The binder covers a face of Ribonuclease H made largely of β-strands, where exposed aromatic and aliphatic side chains lie among charged ones, with a helix and several loops at the margins.

Target sequence: MKKIYDIFVDGSSLGNPGAAGGGFIIKNTQGEVLIEKSIPFGIKTNNEAEYMALIEALQYAQNNGIRRIRIFTDSELMYRQLGGKYKVKAPNLKLLYNYTLTLLKRFEKWDIIHIHRNLNKDADRLAKQAAMEVKK

The starting design is an antibody Fv: VH: EVQLVQSGAEVKKPGESLKISCKGSGYNFTGYFIGWVRQMPGKGLEWMGIIFTQYSIIRYSPSFQGQVTISADKSISTAYLQWSSLKASDTAMYYCARDDEETMELAFWGQGTLVTVSS VL: DIQMTQSPSSLSASVGDRVTITCRASQSVINKLNWYQQKPGKAPKLLIYAADKLQSGVPSRFSGSGSGTDFTLTISSLQPEDFATYYCQQRIIIPWTFGQGTKVEVK

Backbone model:
């Protein structure tokens, strides 16, 4: 029986575009942290950083045999785009969106849940740390 | 065996408060989410909201945001639905339901709590 | 919010009939579409998830199909215990809205 894992994900950019990074945390359903990652992205927009952070988390999960996931994001735009409500118009964002969908198809089950920013503090911290490292 | 046992039927007057319960047994309560569904007399199902019990992350349908409070007490494996001031239009059957780990969908349902609000 | 519209609102059928119920979403829900059965005085029962996957313990006469915006629940040979109300539900974005229901009645 395969376990469900919870993924908290956030992207941050110091400017839009600006120095950008992503953070993700994977937990089991008891809240125990499996992994935390902080990943610099170079110069990106806020929305690009959000997608890139999710892509990093999905790749990590797949590479570690995780097949059933719940994704928590404070990005309303990404949430609505992946849920089919908002069109993705920007060409570079469209590439990230399409790749994210391709990665999601490889999971047995996936959910995405939009949460308030104050419920995503740890992922936000990791994303900001990575963005600050891009500055220097 | 997974069971969700809801508190008994309630008869209330407008303006009164109410807190109904949904007690889970036969599983690890914090590993799953609990959803709440309303069914008005003779009407269909309405999704009210959800709590991810491990994190106390709560999401409401816009129709119910500010109208009810969803909460849980992990120490007694119980989720709650609460009104601070009931209206006659709150008369309905209220179901709690838990996700199934295999499908991640609401597959385990409580028996329902009938709430009647009349003067 | 995603609106879910079922057709028909009700139907009359006999034991042995093939019954088809449709559900249309106001926007794409990909395949994140569930079907529930509800009998009077009972909690809903999950029949189909992910548009076409049968929940454990559900008889094989039930099947689901569709993707995007248009979905179908089929009962290949109606049994006496299948007279009930059926609801679709989308599961892609909150609120996870239900359709208005389809009542299947004895002819």
């Amino acid at each position: 029986m395969k376990k469900i894992y919870d993924i908290f994900v956030d992207g941050s950019s110091l400017g839009n575009p600006g120095a950008a990074g992503g953070g993700f945390i994977i937990k089991n359903t008891q809240g125990e942290v499996l992994i935390e990652k902080s990943i610099p992205f170079g110069i990106k927009t806020n929305n690009e950083a959000e997608y890139m952070a999710l892509i990093e988390a999905l790749q990590y999960a797949q590479n570690n045999g995780i097949r059933r996931i719940r994704i928590f994001t404070d990005s309303e735009l990404m949430y609505r785009q992946l849920g089919g409500k908002y069109k993705v118009k920007a060409p570079n964002l469209k590439l990230l969106y399409n790749y994210t969908l391709t990665l999601l198809k490889r999971f047995e089950k996936w959910d995405i849940i939009h949460i308030h920013r104050n419920l995503n503090k740890d992922a936000d911290r990791l994303a900001k740390q990575a963005a600050m490292e891009v500055k220097k | 065996e997974v069971q969700l046992v809801q508190s008994g039927a309630e008869v209330k007057k407008p303006g009164e408060s109410l807190k109904i319960s949904c007690k889970g047994s036969g599983y690890n309560f914090t590993g799953y989410f609990i959803g709440w569904v309303r069914q008005m007399p003779g009407k269909g199902l309405e999704w009210m909201g959800i709590i991810f019990t491990q994190y106390s992350i709560i999401r409401y349908s816009p129709s119910f945001q500010g109208q009810v409070t969803i909460s849980a007490d992990k120490s007694i494996s119980t989720a709650y639905l609460q009104w601070s001031s009931l209206k006659a239009s709150d008369t309905a059957m209220y179901y709690c339901a838990r996700d199934d780990e295999e499908t991640m969908e609401l597959a385990f349902w409580g028996q329902g709590t009938l709430v009647t609000v009349s003067s | 919010d995603i609106q879910m519209t079922q057709s028909p609102s009700s139907l009359s059928a006999s034991v042995g009939d093939r019954v088809t119920i449709t559900c249309r979403a106001s926007q794409s829900v990909i395949n994140k579409l569930n079907w529930y059965q509800q009998k009077p005085g009972k909690a809903p029962k999950l029949l189909i998830y992910a548009a076409d996957k049968l929940q454990s313990g559900v008889p094989s006469r039930f099947s689901g199909s569709g993707s995007g915006t248009d979905f179908t629940l089929t009962i290949s040979s109606l049994q006496p215990e299948d007279f009930a109300t059926y609801y679709c539900q989308q599961r892609i974005i909150i609120p996870w809205t239900f359709g208005q229901g389809t009542k299947v009645e004895v002819k």

No binding has been measured, and all structures and outcomes here come from computational prediction. Numbering runs sequentially along each chain. Binder residues are marked heavy or light, and unmarked residues belong to the target. Each trial is compared with the parent, the best design up to that point.

At the outset, heavy CDR-H2 lies over F8, F72 and I113, CDR-H3 meets R68, R70 and K109, and the light chain reaches W110, D111 and the helix carrying Y79 and G83.

Trial 1 makes heavy Q54V in CDR-H2, and predicted binding strength is higher than for the parent. The glutamine lies against Q30 and G31 and hydrogen bonds to the Q30 backbone. Valine keeps only the packing against Q30, while heavy T30 gains a hydrogen bond to that residue. A compact side chain may fit this target loop at less cost than a flexible polar one. The variant becomes the parent.

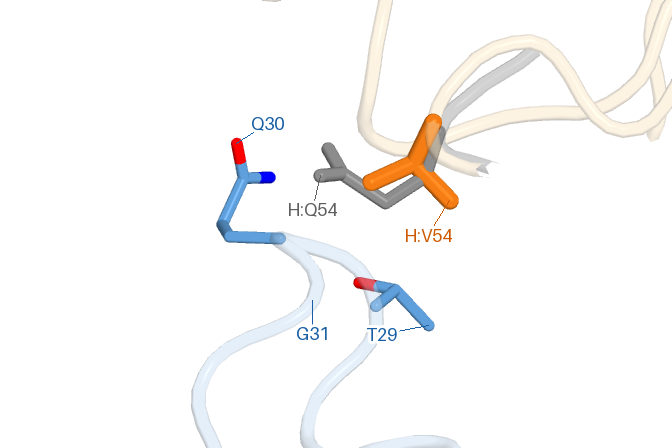
Heavy Q54V beside T29, Q30 and G31, with the old side chain gray, the new one orange and target residues blue. Here and below, any dashes link polar atoms that lie close in one sampled model; the text counts only contacts that most of the models share.

Trial 2 evaluates light N31D in CDR-L1, and this binder is predicted to bind about as strongly as the parent. Neither side chain holds a lasting contact with the target, so the added charge presumably has nothing to act on. The parent stays.

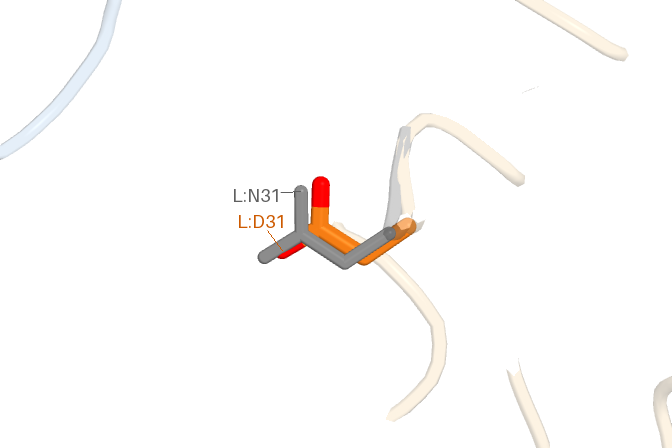
Light N31D, with no target residue near enough to be drawn.

With heavy N28T/G31E/T103S introduced in trial 3, computed affinity holds steady. In CDR-H1, heavy T28 loses the asparagine's hydrogen bond to Q30, and heavy E31 makes one where glycine only grazed the loop. Heavy S103 in CDR-H3 keeps the backbone hydrogen bond to K109. Heavy T30 also lets go of Q30, and heavy I57 of I115. Gains and losses may cancel, and nothing is carried forward.

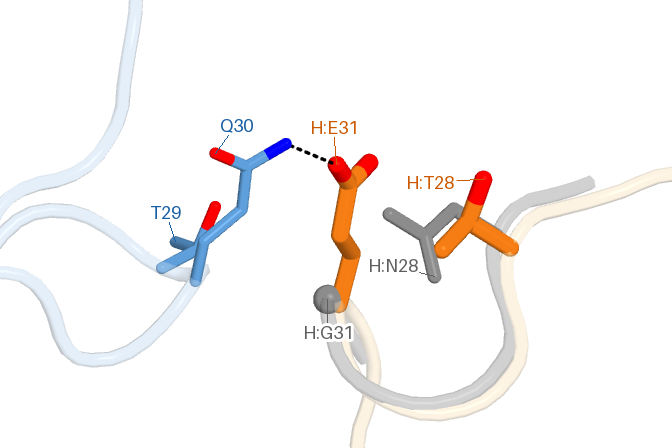
Heavy G31E and N28T near T29 and Q30.

In trial 4, heavy G31Q/Y55E is predicted to be a far weaker binder than the parent. Heavy Q31 adds packing against T29 and Q30. In CDR-H2, heavy Y55 hydrogen bonds to D6 and spreads its ring over D6, F8, K27 and F72; glutamate retains F8 and forms a salt bridge with K27, but gives up D6 and F72. Heavy N28 and T30 lose their bonds to Q30, and heavy I57 leaves I115. Trading a well-seated ring for an acid near D6 is a plausible cause, though the substitutions are not separated. Both are dropped.

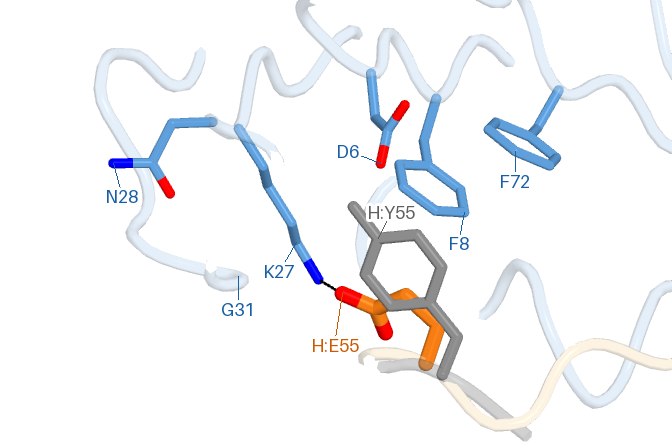
Heavy Y55E among D6, F8, K27 and F72.

Trial 5 combines heavy T103S with light I93L, and modelled binding strength is higher than for the parent. Serine preserves the backbone bond to K109. In CDR-L3, leucine touches Y79 and G83 as isoleucine does and also reaches K85, which light Q27 releases. Heavy I57 picks up L119. Leucine's shape may suit the end of the helix, but neither substitution can take the credit alone. Both enter the parent.

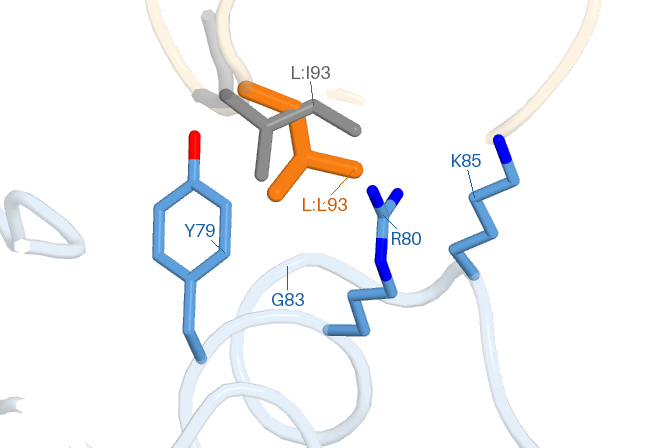
Light I93L against Y79, R80, G83 and K85.

Trial 6 evaluates heavy G31E/E105D, which is expected to bind as strongly as the parent. Heavy E31 again hydrogen bonds to Q30. In CDR-H3, the shorter heavy D105 only brushes K109, where glutamate forms a salt bridge, and heavy E101 gains contact with K2. These exchanges either balance or matter little, and the parent is unchanged.

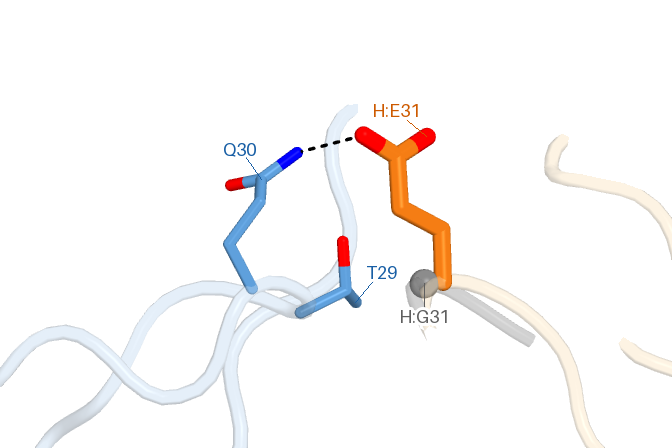
Heavy G31E next to T29 and Q30.

With heavy S103A and light I94Y introduced in trial 7, predicted affinity falls. Both positions keep their backbone hydrogen bonds, heavy 103 to K109 and light 94, in CDR-L3, to Y79. The new tyrosine also rests against Y79, and heavy M104 reaches R68. Light K32 moves close to K109, which could introduce repulsion, but the contacts at the substituted positions do not explain the decline. Neither substitution is kept.

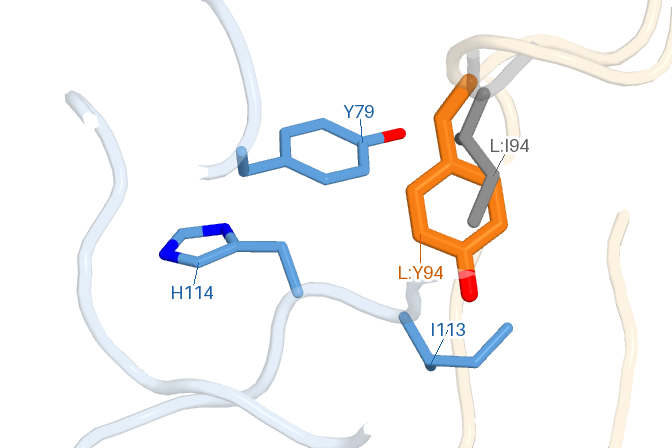
Light I94Y near Y79, I113 and H114.

In trial 8, heavy F33Y/T53I/E105D is predicted to be a stronger binder than the parent. Heavy 33 in CDR-H1 only skims R70 with either ring, and heavy 53 in CDR-H2 stays clear of the target. This time heavy D105 keeps the salt bridge with K109. Heavy E101 gains I4, while heavy I57 loses L119 and heavy E102 loses a salt bridge with K2. The contacts offer no clear explanation, and an effect on loop shape is only a possibility. All three substitutions pass into the parent.

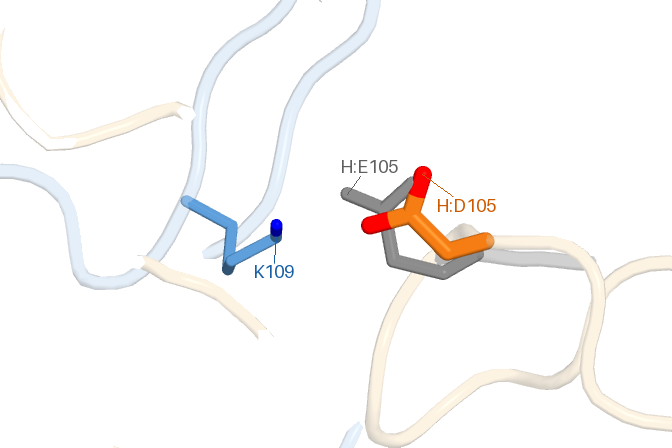
Heavy E105D beside K109.

Trial 9 makes light L93F, and computed binding strength is lower than for the parent. The ring adds R80 and K85 to leucine's contacts with Y79 and G83, but light Q27 loses its hydrogen bond to the G83 backbone. A rigid, bulky side chain may crowd this corner even as it touches more of it. Leucine stays.

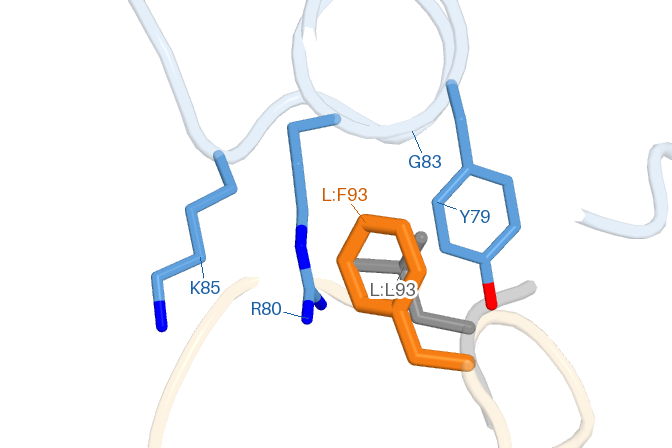
Light L93F against Y79, R80, G83 and K85.

Trial 10 evaluates light Y49F, a framework substitution, and this binder is predicted to bind about as strongly as the parent. Phenylalanine settles against K109, which tyrosine hardly reaches, and heavy E102 regains its salt bridge with K2. The hydroxyl appears dispensable, and the extra contacts bring no evident benefit. The substitution is not retained.

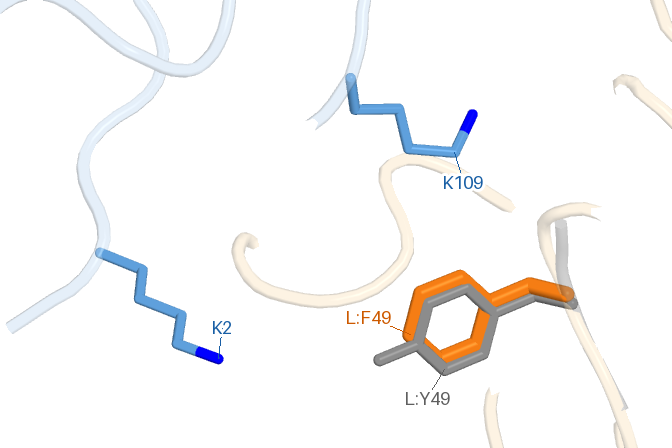
Light Y49F with K2 and K109.

With heavy I57G/E102D and light L93Y introduced in trial 11, modelled affinity falls sharply. Heavy I57 in CDR-H2 covers F8, F72 and I115, whereas glycine leaves them and makes only a glancing contact with L119. Heavy D102 in CDR-H3 preserves the backbone bond to R68, though heavy E101 loses I4. Light Y93 gains K85 and a hydrogen bond to R80 but leaves G83. Uncovering the hydrophobic patch and placing another ring at light 93 could both contribute, in unknown shares. The parent stays.

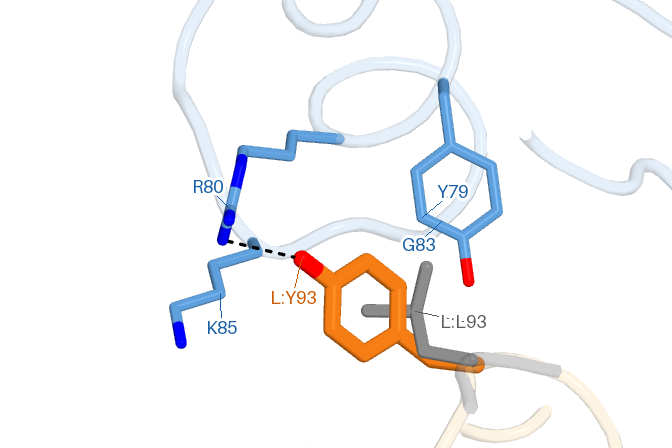
Light L93Y among Y79, R80, G83 and K85.

In trial 12, heavy G31R with light I92M is predicted to be about as effective a binder as the parent. Arginine leans on Q30, and heavy N28 loses its hydrogen bond there. Methionine in CDR-L3 meets G83 just as isoleucine does, while light R91 is no longer close to the like charge of K109. Both substituted positions seem tolerant, and neither change is kept.

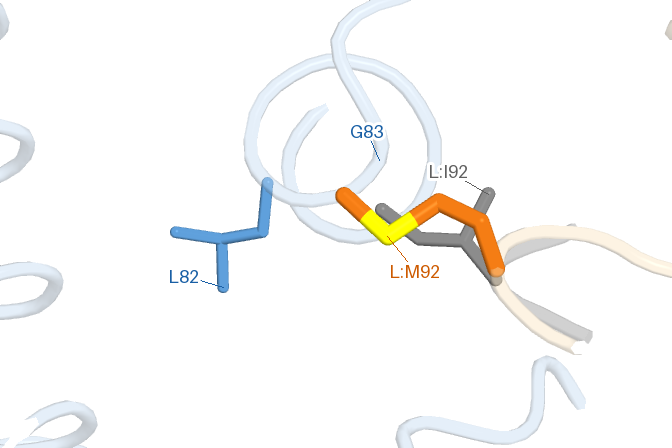
Light I92M beside L82 and G83.

Trial 13 combines heavy M104W with light Q27E/I30Q, and predicted binding strength is lower than for the parent. In CDR-H3, tryptophan extends methionine's contacts with I4, R70 and K109 to R68, I69, W110 and D111. In CDR-L1, light E27 trades the G83 backbone bond for a salt bridge with K85, and light Q30 gives up packing against W110 for a bond to the L82 backbone. Light K32 gains a salt bridge with D111, and heavy E101 loses I4. Crowding by the tryptophan or lost nonpolar cover on W110 may outweigh the additions. All three are dropped.

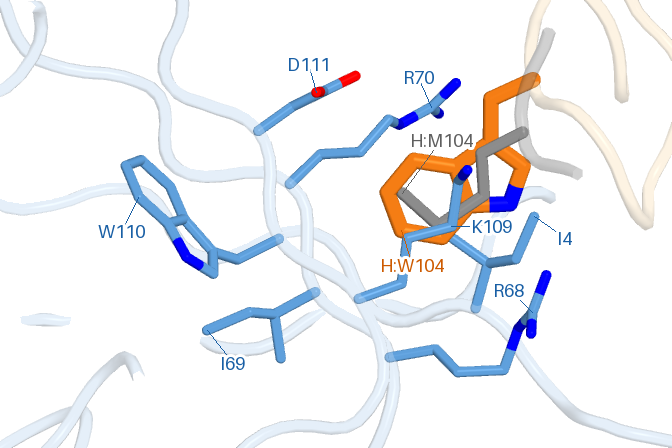
Heavy M104W among I4, R68, R70, K109, W110 and D111.

Trial 14 evaluates heavy D105S with light S28T/R91M, and this binder is expected to bind as strongly as the parent. Heavy S105 abandons the salt bridge with K109. Light M91 in CDR-L3 loses the salt bridge with D111, but also removes a positive charge from beside K109. Light T28 in CDR-L1 remains peripheral, near G83 and G84, and light I92 gains W110. The bridges may be worth little, or reduced repulsion and new packing may offset their loss. The parent is unchanged.

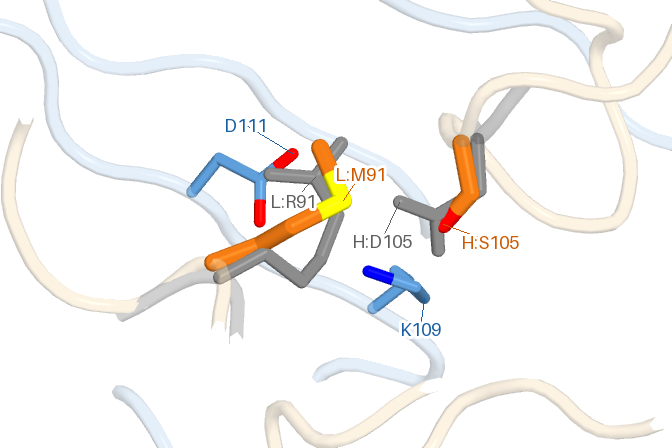
Light R91M and heavy D105S near K109 and D111.

With light L93M introduced in trial 15, computed affinity holds steady. Methionine keeps Y79 and G83 and adds R80 and K85, the same residues phenylalanine touches. That suggests a flexible chain is accommodated here more easily than a ring, and that the wider reach earns nothing by itself. Leucine is retained.

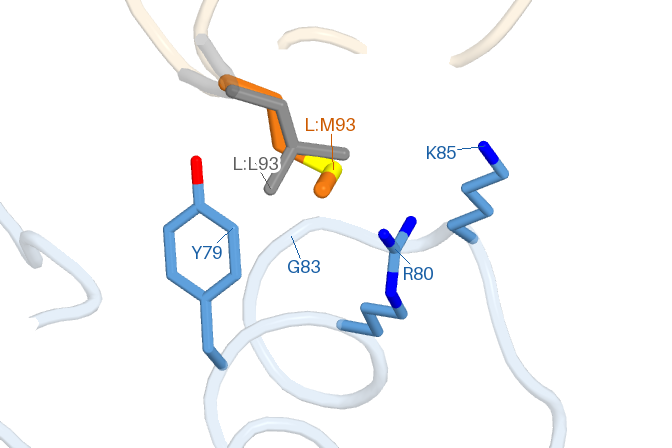
Light L93M against Y79, R80, G83 and K85.

The best design comes from trial 8 and carries heavy F33Y/T53I/Q54V/T103S/E105D and light I93L. It is predicted to bind far more strongly than the starting design, with a confidently modelled interface.

Its sequence is: VH: EVQLVQSGAEVKKPGESLKISCKGSGYNFTGYYIGWVRQMPGKGLEWMGIIFIVYSIIRYSPSFQGQVTISADKSISTAYLQWSSLKASDTAMYYCARDDEESMDLAFWGQGTLVTVSS VL: DIQMTQSPSSLSASVGDRVTITCRASQSVINKLNWYQQKPGKAPKLLIYAADKLQSGVPSRFSGSGSGTDFTLTISSLQPEDFATYYCQQRILIPWTFGQGTKVEVK

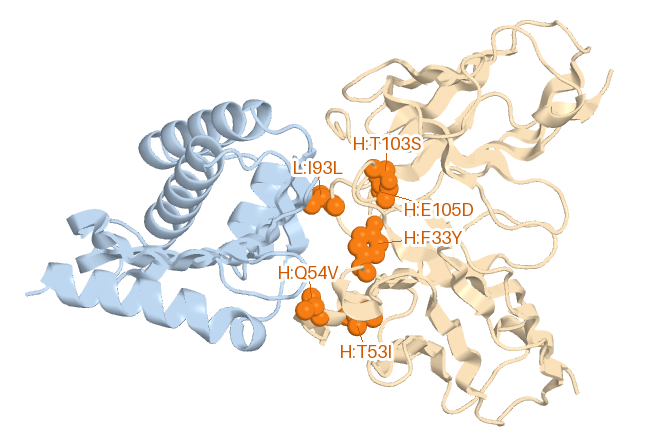
The final complex, with the target pale blue, the binder pale orange and side chains that differ from the start as orange spheres.

The predictions favor nonpolar cover over the strand surface formed by F8, F72, I113 and I115. Heavy Y55 supplies a ring and a hydroxyl for D6, and heavy I57 supplies aliphatic bulk. Variants that put an acid at the first or glycine at the second fare worst, although both include other substitutions. Heavy F52 and light W96 complete the cover but are never varied. Beside Q30, valine is preferred to glutamine at heavy 54, while extra contacts from heavy 31 bring no evident gain.

Along the charged strands, CDR-H3 makes backbone hydrogen bonds to R68 and K109. The favored design has serine at heavy 103, methionine at heavy 104 and nonpolar light I30 against W110, while the salt bridges from heavy 105 and light 91 appear replaceable. At the helix, light 93 is best served by a nonaromatic hydrophobic side chain, leucine or methionine. Avoid adding rings merely to enlarge the contact area: every variant with a new aromatic at light 93, light 94 or heavy 104 is predicted to bind more weakly, though only light L93F shows this in isolation.